# Fitting an antibody to a HicA toxin, swap by swap

A glutamate sits in a loop of the target, met by an arginine from each chain of the starting antibody Fv. That target is a HicA family addiction module toxin from the Patescibacteria group. All structures and binding effects here are computed, and none has been tested by experiment.

Target sequence: MPKLPIVMPGKVVKALKRAGFIKARQTGSHLILWHPETKTTVSIPIHPKTLKKGLLSGIIKESNLTLEEFLKLL

Starting Fv: VH: EVQLVQSGAEVKKPGSSVKVSCKASGGTFRDSPDSWVRQAPGQGLEWMGVITFDVRFANYAQKFQGRVTITADESTSTAYMELSSLRSEDTAVYYCARRGYPTGIIGSWGQGTLVTVSS VL: NFMLTQPHSVSESPGKTVTISCTRSSGNVKNFYFQWYQQRPGSAPTTVIYEDSKRPSGVPDRFSGSIDSSSNSASLTISGLKTEDEADYYCQSADRINNNRVFGGGTKLTVL

Computed backbone of the complex, before any changes:
């Protein structure tokens, strides 16, 4: 069973772009990504530290990816 | 306004490879084709893969994984699709297409490239 | 993975209205965008509908697209049919995984 990684917000953004997400806008300290084919929107906090596991898990779920799929895009 | 112009028809033997080019004219590199679709004679459209230029990452249909490579040359606004280990069932017209970035969905299509695989 | 099912052929007289269906085998249609492409014999496809119901510049307003959650389908409707509308029509939608696109099998429209 794969484990949630310890990753910076920038790596999450890159992985989601590899899945086809594009930047929609930035609101304060969050980057909003949107998938133009699946109508999926995710919000990623941008800060100079790793994402908390609960927050990362929520982002992966919002992106409509499994953890295994997400790990392949890192 | 942006036009996608593909390389000419090719005849190939089984087991060989083909590399089809698709040049965007009248635009910038971001207007370059990012997607490849094929159509066997008398058949429907079949998606092959897409490249995401921002992260230089290609996603391929499972059917073609391991045989297809999609690349791009920024300096010439040209995308390439290479299909290896060709079989007779790979005979098709190969199309490049451009998503309407940043919208991501509206696209121009290239004119198509006939690839015939015969022994 | 999922499939998009279209009727193999449809026909209708000039001036009339035709609707071409595209049924998604899994995943709720309202969660994915659908595109429609027109392909005339010997030509590359062209986009006639994107994002379910939007028309690219240059596509006549007699082309319209819609979504029906109850049948889990998308539809292309062409009113005021003209002989130049005679073509193959393909729907396309996204696969959730790997940023894939899936095409329907295509529908041959004959204008009689």
């Amino acid at each position: 069973m794969p484990k949630l990684p310890i990753v910076m917000p920038g790596k999450v953004v890159k992985a989601l772009k590899r899945a086809g997400f594009i930047k929609a806008r930035q609101t304060g300290s969050h980057l909003i990504l949107w998938h133009p084919e699946t109508k999926t929107t995710v919000s990623i906090p941008i800060h100079p530290k790793t994402l908390k596991k609960g927050l990362l898990s929520g982002i992966i779920k919002e992106s409509n990816l499994t953890l295994e799929e997400f790990l392949k895009l890192l | 306004e942006v036009q996608l112009v593909q390389s000419g028809a090719e005849v190939k033997k089984p087991g060989s490879s083909v590399k089809v080019s698709c040049k965007a004219s009248g635009g910038t590199f971001r207007d370059s084709p990012d997607s490849w679709v094929r159509q066997a004679p008398g058949q429907g459209l079949e998606w092959m893969g897409v490249i995401t230029f921002d992260v230089r990452f290609a996603n391929y249909a499972q059917k073609f994984q391991g045989r297809v490579t999609i690349t791009a040359d920024e300096s010439t606004s040209t995308a390439y699709m290479e299909l290896s280990s060709l079989r007779s069932e790979d005979t098709a017209v190969y199309y490049c297409a451009r998503r309407g970035y940043p919208t991501g969905i509206i696209g121009s299509w290239g004119q198509g490239t006939l690839v015939t695989v015969s022994s | 993975n999922f499939m998009l099912t279209q009727p193999h052929s449809v026909s209708e007289s000039p001036g009339k209205t035709v609707t071409i269906s595209c049924t998604r085998s899994s995943g709720n249609v309202k969660n994915f965008y659908f595109q429609w492409y027109q392909q005339r014999p010997g030509s590359a496809p062209t986009t006639v509908i994107y994002e379910d119901s939007k028309r690219p510049s240059g596509v006549p307003d007699r082309f319209s697209g819609s979504i029906d959650s109850s049948s889990n389908s998308a539809s292309l409707t062409i009113s005021g049919l003209k002989t130049e509308d005679e073509a193959d029509y393909y729907c396309q939608s996204a696969d959730r995984i790997n940023n894939n696109r899936v095409f329907g099998g295509g529908t041959k429209l004959t204008v009689l």

Numbering runs sequentially along each chain. Binder residues are labelled heavy or light, and all others belong to the target.

The glutamate is Glu37, and its partners are heavy Arg99 and light Arg101. Light Tyr33 lies along the same loop, heavy Val55 and heavy Phe57 rest against the helix bearing Arg18, and light Arg96 reaches Asn64 and Glu69. Each round applies swaps to the incumbent, the best design so far.

## Round 1: heavy F57Q and light K30Q+Y33L

Should the binder carry heavy F57Q and light K30Q+Y33L, its predicted affinity will fall sharply. The swaps remove aromatic rings that cover Arg18 and Leu73 on one side and Pro36 and Lys39 on the other. Losing that coverage may be the cause, but the variant cannot be placed reliably on the target. The starting design stays.

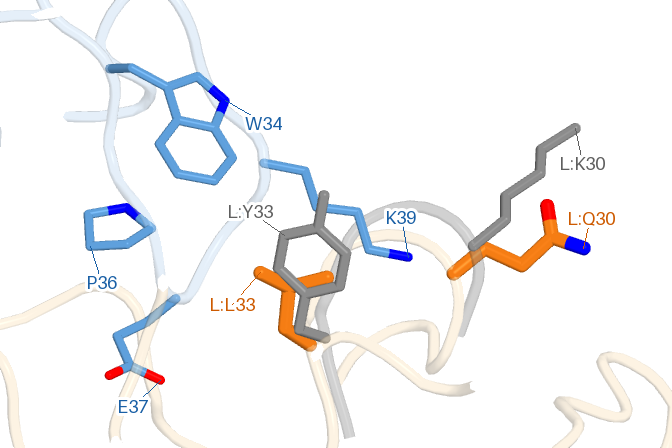
Light Y33L and K30Q near Pro36, Glu37 and Lys39, with old side chains gray, new ones orange and target residues blue. The close-ups each come from a single predicted structure, whose polar contacts are dashed; a bond that most other predictions lack is treated as absent in the text.

## Round 2: light K30L+N31I+R96K

Predicted binding verdict on light K30L+N31I+R96K: worsened. Light Lys96 keeps the salt bridge to Glu69 but loses arginine's contact with Asn64, including a hydrogen bond to its backbone. The other swapped positions keep their contacts, and light Ile97 gains one with Leu65, so charge alone probably cannot replace arginine's broad, hydrogen-bonding tip. The incumbent stands.

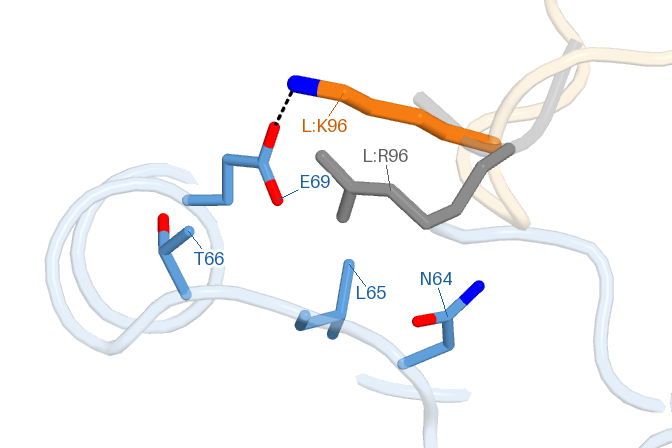
Light R96K beside Asn64, Leu65 and Glu69.

## Round 3: heavy T52Q and light N31Q+F32E

Compared with the incumbent, the binder carrying heavy T52Q and light N31Q+F32E shows a large loss of predicted affinity. No trustworthy pose emerges. Of the replaced residues, only light Phe32 makes substantial contact, against Thr38, so trading its ring for a charge is a plausible culprit. The swaps are dropped.

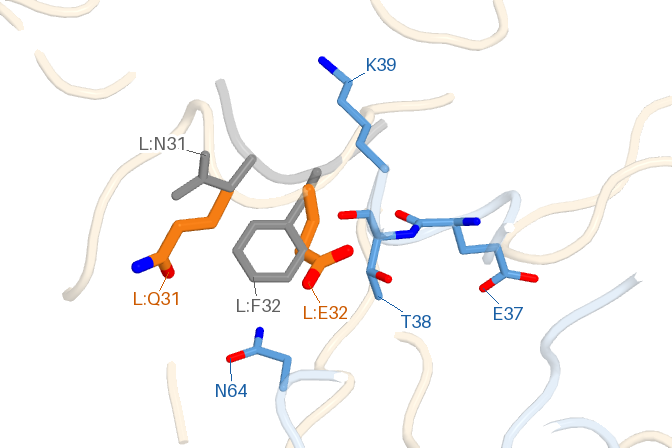
Light F32E and N31Q, laid onto the earlier pose, near Glu37, Thr38 and Lys39.

## Round 4: heavy P33Q and light Y33V+N98I

Should the binder carry heavy P33Q and light Y33V+N98I, its predicted affinity will rise. Light Val33 preserves tyrosine's backbone hydrogen bond to Glu37 and also nestles against that residue. Light Ile98 covers Ala19 and Gly20, where asparagine has no lasting contact, and heavy Gln33 grazes Gly20. Such small target residues leave room for a nonpolar side chain, which may help, though no swap is isolated. This becomes the incumbent.

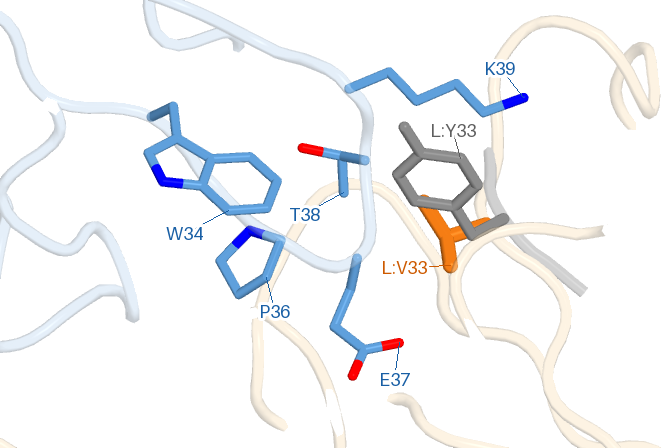
Light Y33V against Pro36, Glu37 and Lys39.

## Round 5: heavy T52R and light V33F+R101G

Predicted binding verdict on heavy T52R and light V33F+R101G: worsened. Heavy Arg52 gains a hydrogen bond to the Lys17 backbone, and light Phe33 matches valine's contacts. However, light Gly101 gives up the Glu37 salt bridge, and hydrogen bonds vanish between heavy Asn59 and Arg18 and between light Phe32 and Lys39. These scattered losses seem to outweigh the gain, and the incumbent stays.

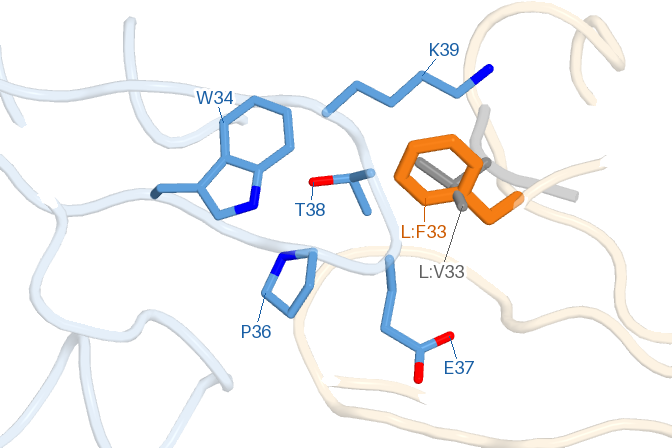
Light V33F beside Pro36, Glu37 and Lys39.

## Round 6: heavy G104A and light A94G

Compared with the incumbent, the binder carrying heavy G104A and light A94G shows a gain in predicted affinity. The added methyl of heavy Ala104 meets Trp34, which glycine only brushes. Removing a methyl at light 94 replaces simple contact with a backbone hydrogen bond to Glu37, perhaps by allowing a closer approach. Light Ile98 slips off Ala19, but both swaps are carried forward.

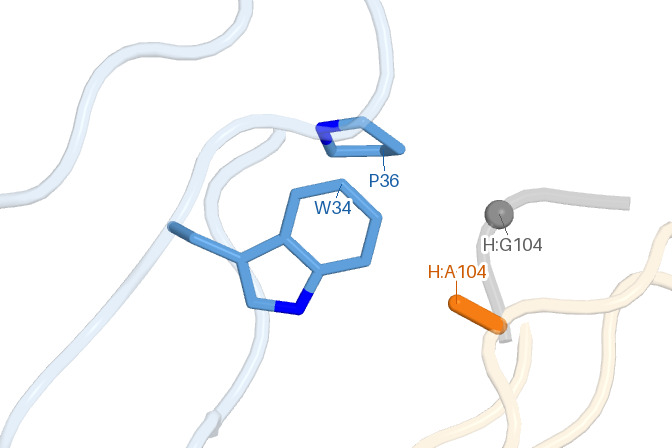
Heavy G104A near Trp34 and Pro36.

## Round 7: heavy Y101R+A104K and light Q35L

Should the binder carry heavy Y101R+A104K and light Q35L, its predicted affinity will hold roughly steady. Heavy 101 moves from Lys23 to Trp34, while heavy 104 lets go of Trp34, and light 35 remains out of contact. Heavy Arg99 adds a hydrogen bond to the Pro36 backbone. The exchanges appear to cancel, and the incumbent is kept.

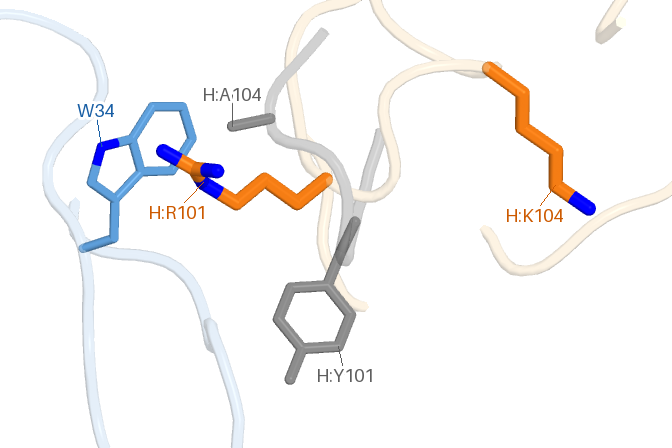
Heavy Y101R and A104K near Trp34, with the old binder laid onto the new pose.

## Round 8: heavy D31A and light R101G

Predicted binding verdict on heavy D31A and light R101G: steady. Light 101 again loses its Glu37 salt bridge, and heavy 31 loses a faint touch on Lys17. Meanwhile heavy Ser32 meets Ile22, and light Ile98 bonds backbone to backbone with Ala19. Either these compensate or the bridge matters less than it appears to. The incumbent remains.

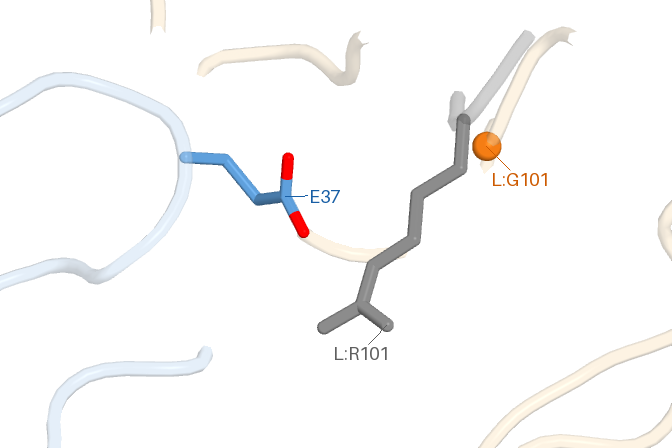
Light R101G beside Glu37.

## Round 9: light I97D+I98A

Compared with the incumbent, the binder carrying light I97D+I98A shows essentially no change in predicted affinity. Light Asp97 leaves Leu65 and Glu69, light Ala98 only skims Ala19 and Gly20, and light Arg96 fits less closely against Asn64. The contacts do not explain why this costs so little. Both isoleucines stay.

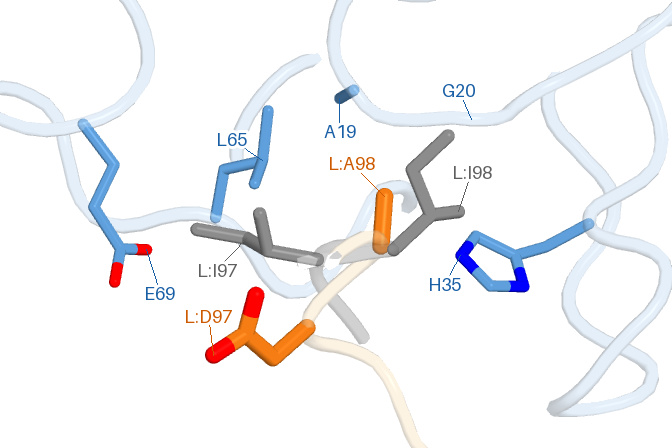
Light I97D and I98A near Ala19, Gly20, Leu65 and Glu69.

## Round 10: heavy D31N+Y101E and light K30G

Should the binder carry heavy D31N+Y101E and light K30G, its predicted affinity will rise. Heavy Asn31 hydrogen-bonds to the Lys23 backbone, possibly because its amide can donate a hydrogen where aspartate cannot. Heavy Glu101 gives up tyrosine's contact with Lys23. Light Gly30 keeps its backbone bond to Lys39, which needs no side chain, and light Ile98 regains Ala19. All three swaps enter the incumbent.

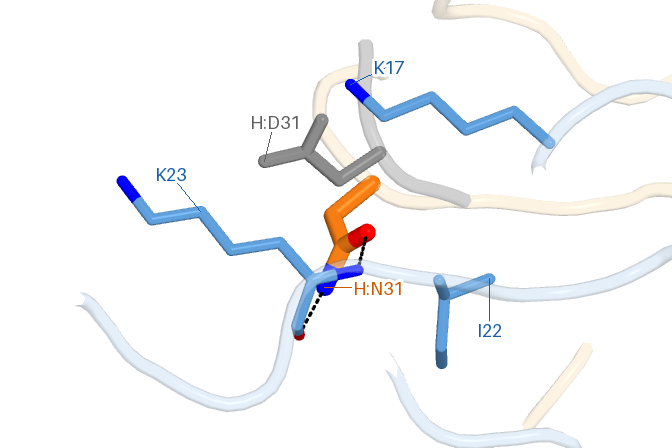
Heavy D31N near Lys17, Ile22 and Lys23.

## Round 11: heavy Q33Y+I105S and light V33Y

Predicted binding verdict on heavy Q33Y+I105S and light V33Y: worsened. Heavy Tyr33 settles on Ile22 and Pro36, and light Tyr33 extends to Trp34. Yet heavy Ser105 loses isoleucine's hold on Pro36 and Glu37, and heavy Arg99 leaves Ile22. More aromatic contact need not mean a better fit, and the rings may crowd this loop. The swaps are discarded.

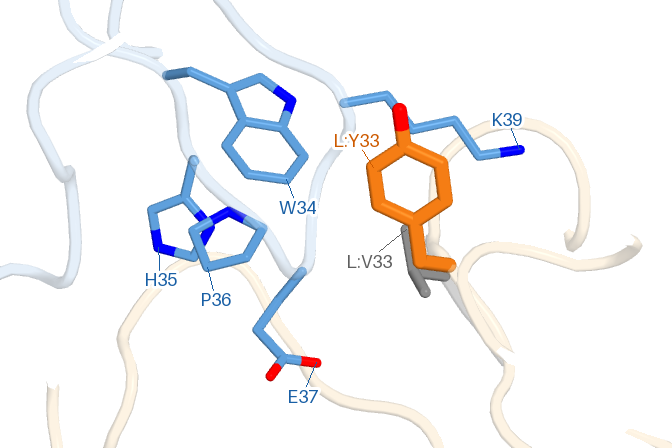
Light V33Y beside Trp34, Pro36, Glu37 and Lys39.

## Round 12: heavy N31L and light N31L+F32R

Compared with the incumbent, the binder carrying heavy N31L and light N31L+F32R shows a loss of predicted affinity. Heavy Leu31 cannot make asparagine's hydrogen bond to Lys23. Light Arg32 loses phenylalanine's contact with Thr38 and its backbone bond to Lys39, while light 31 stays marginal. Either loss could matter, as could heavy Ile105 leaving the loop. The incumbent holds.

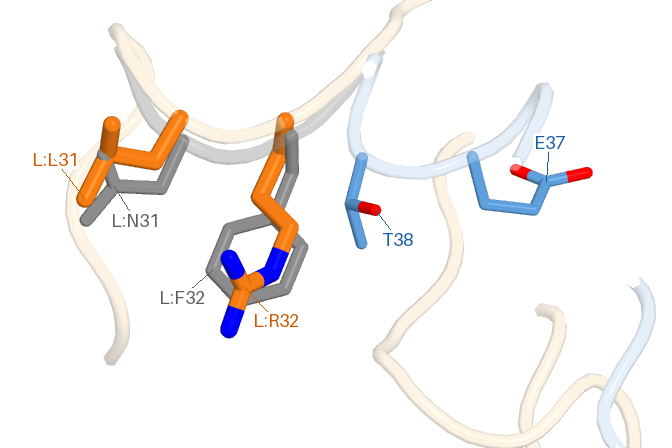
Light F32R and N31L near Glu37 and Thr38.

## Round 13: heavy D54Y+V55P+P102S

Should the binder carry heavy D54Y+V55P+P102S, its predicted affinity will fall steeply. Heavy Tyr54 forfeits aspartate's salt bridge to Lys17, and heavy Pro55 retains Lys17 but not Lys14 or Arg18. Heavy 102 loses only a glancing touch on Trp34. A poorer match to this positively charged helix is a likely cause, along with the lost bond between heavy Asn31 and Lys23. Nothing is carried forward.

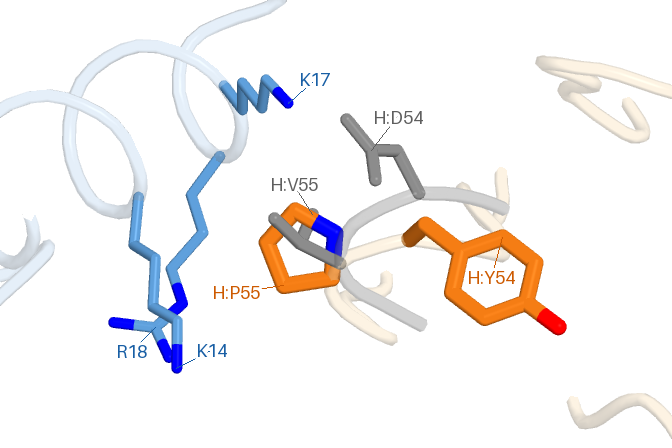
Heavy V55P and D54Y against Lys14, Lys17 and Arg18.

## Round 14: heavy D54Q and light N31L+R96S

Predicted binding verdict on heavy D54Q and light N31L+R96S: greatly worsened. The variant has no dependable pose, so only the old contacts offer clues. The swaps remove the charges paired with Lys17 and Glu69, plus the arginine's reach to Asn64, which plausibly loosens both chains at once. The incumbent is unchanged.

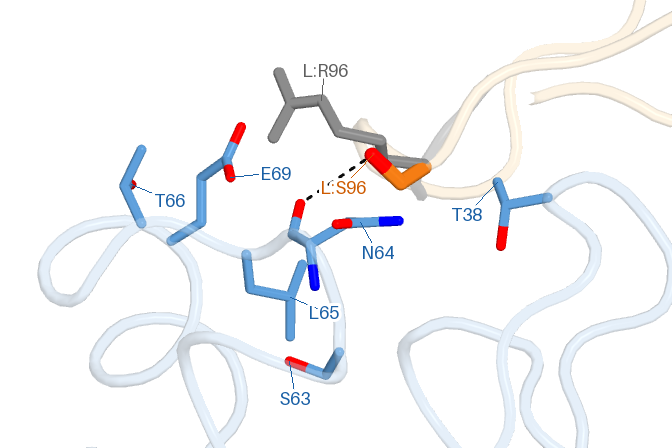
Light R96S near Thr38, Asn64 and Glu69.

## Round 15: heavy R30E+S32A+I105A

Compared with the incumbent, the binder carrying heavy R30E+S32A+I105A shows a gain in predicted affinity. Heavy Glu30 forms a salt bridge with Lys23, where arginine offers only a like charge. Heavy Ala105 withdraws from Pro36 and Glu37, but heavy Ala104 takes over, and heavy 32 stays out of contact. The new charge pair may outweigh the lost bond between light Gly30 and Lys39. This becomes the incumbent.

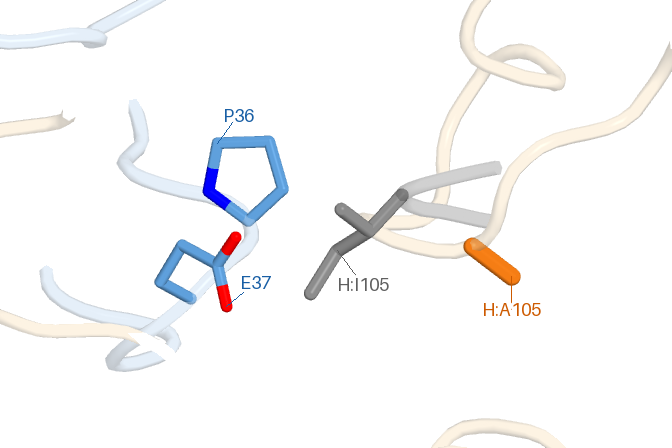
Heavy I105A beside Pro36 and Glu37.

## Round 16: heavy N31D and light I97E+I98G

Should the binder carry heavy N31D and light I97E+I98G, its predicted affinity will fall sharply. Light Glu97 puts a negative charge beside Glu69, and light Gly98 abandons Ala19 and Gly20. Lys23 loses both its hydrogen bond with heavy 31 and its bridge to heavy Glu30. Since round 9 tolerates losing both isoleucines, repulsion or the disruption at Lys23 seems the likelier cause. The incumbent stays.

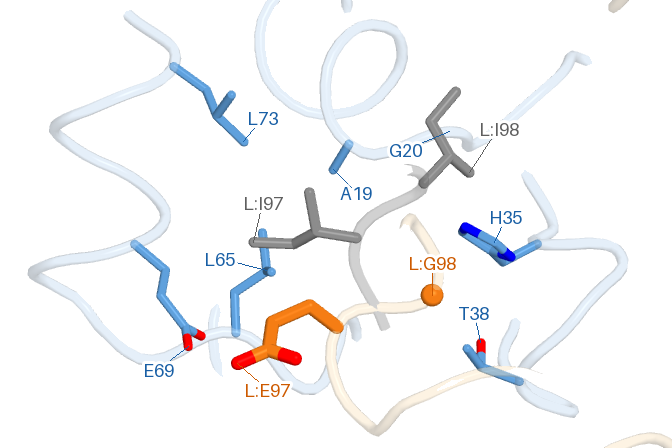
Light I97E and I98G near Ala19, Gly20, Leu65 and Glu69.

## Round 17: heavy R99T and light R96Q

Predicted binding verdict on heavy R99T and light R96Q: greatly worsened. Light Gln96 finds hydrogen bonds to Thr38 and the Ser63 backbone but lacks the Glu69 salt bridge and the bonds to His35 and Asn64. Heavy Thr99 loses Ile22, and light Ile97 leaves Ala19 and Leu65. The new neutral contacts apparently cannot replace what the arginines supply together. Both swaps are dropped.

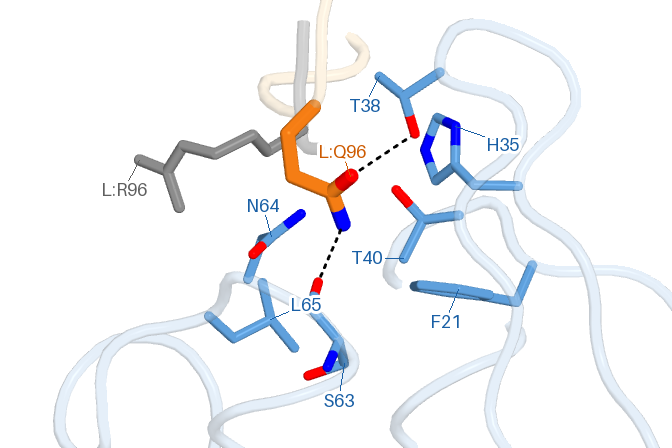
Light R96Q among Phe21, His35, Thr38, Ser63 and Asn64.

## The resulting design

The best design is the incumbent from round 15, with a confidently modelled interface and far better predicted binding than the start. It carries heavy R30E+D31N+S32A+P33Q+Y101E+G104A+I105A and light K30G+Y33V+A94G+N98I.

Final Fv: VH: EVQLVQSGAEVKKPGSSVKVSCKASGGTFENAQDSWVRQAPGQGLEWMGVITFDVRFANYAQKFQGRVTITADESTSTAYMELSSLRSEDTAVYYCARRGEPTAAIGSWGQGTLVTVSS VL: NFMLTQPHSVSESPGKTVTISCTRSSGNVGNFVFQWYQQRPGSAPTTVIYEDSKRPSGVPDRFSGSIDSSSNSASLTISGLKTEDEADYYCQSGDRIINNRVFGGGTKLTVL

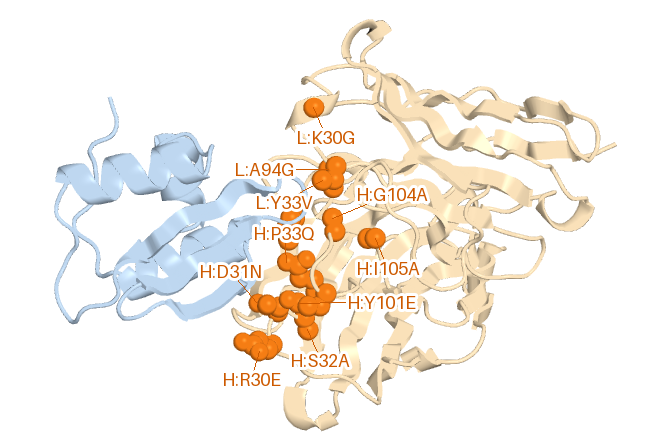
The final complex, with the target pale blue, the binder pale orange and side chains changed from the start as orange spheres.

## What this target wants

Because the swaps come in groups, preferences at single positions are inferences. The predictions favor acids facing the target's lysines: heavy Glu30 at Lys23 and heavy Asp54 at Lys17. They also favor light Arg96, spanning Asn64 and Glu69, since every variant replacing it fares worse.

Around Glu37, they favor compact residues and backbone hydrogen bonds, supplied by light Val33 and light Gly94, with heavy Ala104 alongside and light Phe32 covering Thr38. Light Arg101 bridges to Glu37 but appears dispensable in at least one setting. Elsewhere, heavy Asn31 offers an amide to the Lys23 backbone, heavy Arg99 lies against Ile22, and heavy Val55 and heavy Phe57 give the basic helix nonpolar cover. Light Ile97 and light Ile98 cover the Ala19 patch, though with some tolerance for change.

The predictions disfavor combinations that put aromatic bulk back at light 33, a charge at light 32 or an acid close against Glu69, or that strip Lys17 and Lys23 of their polar partners.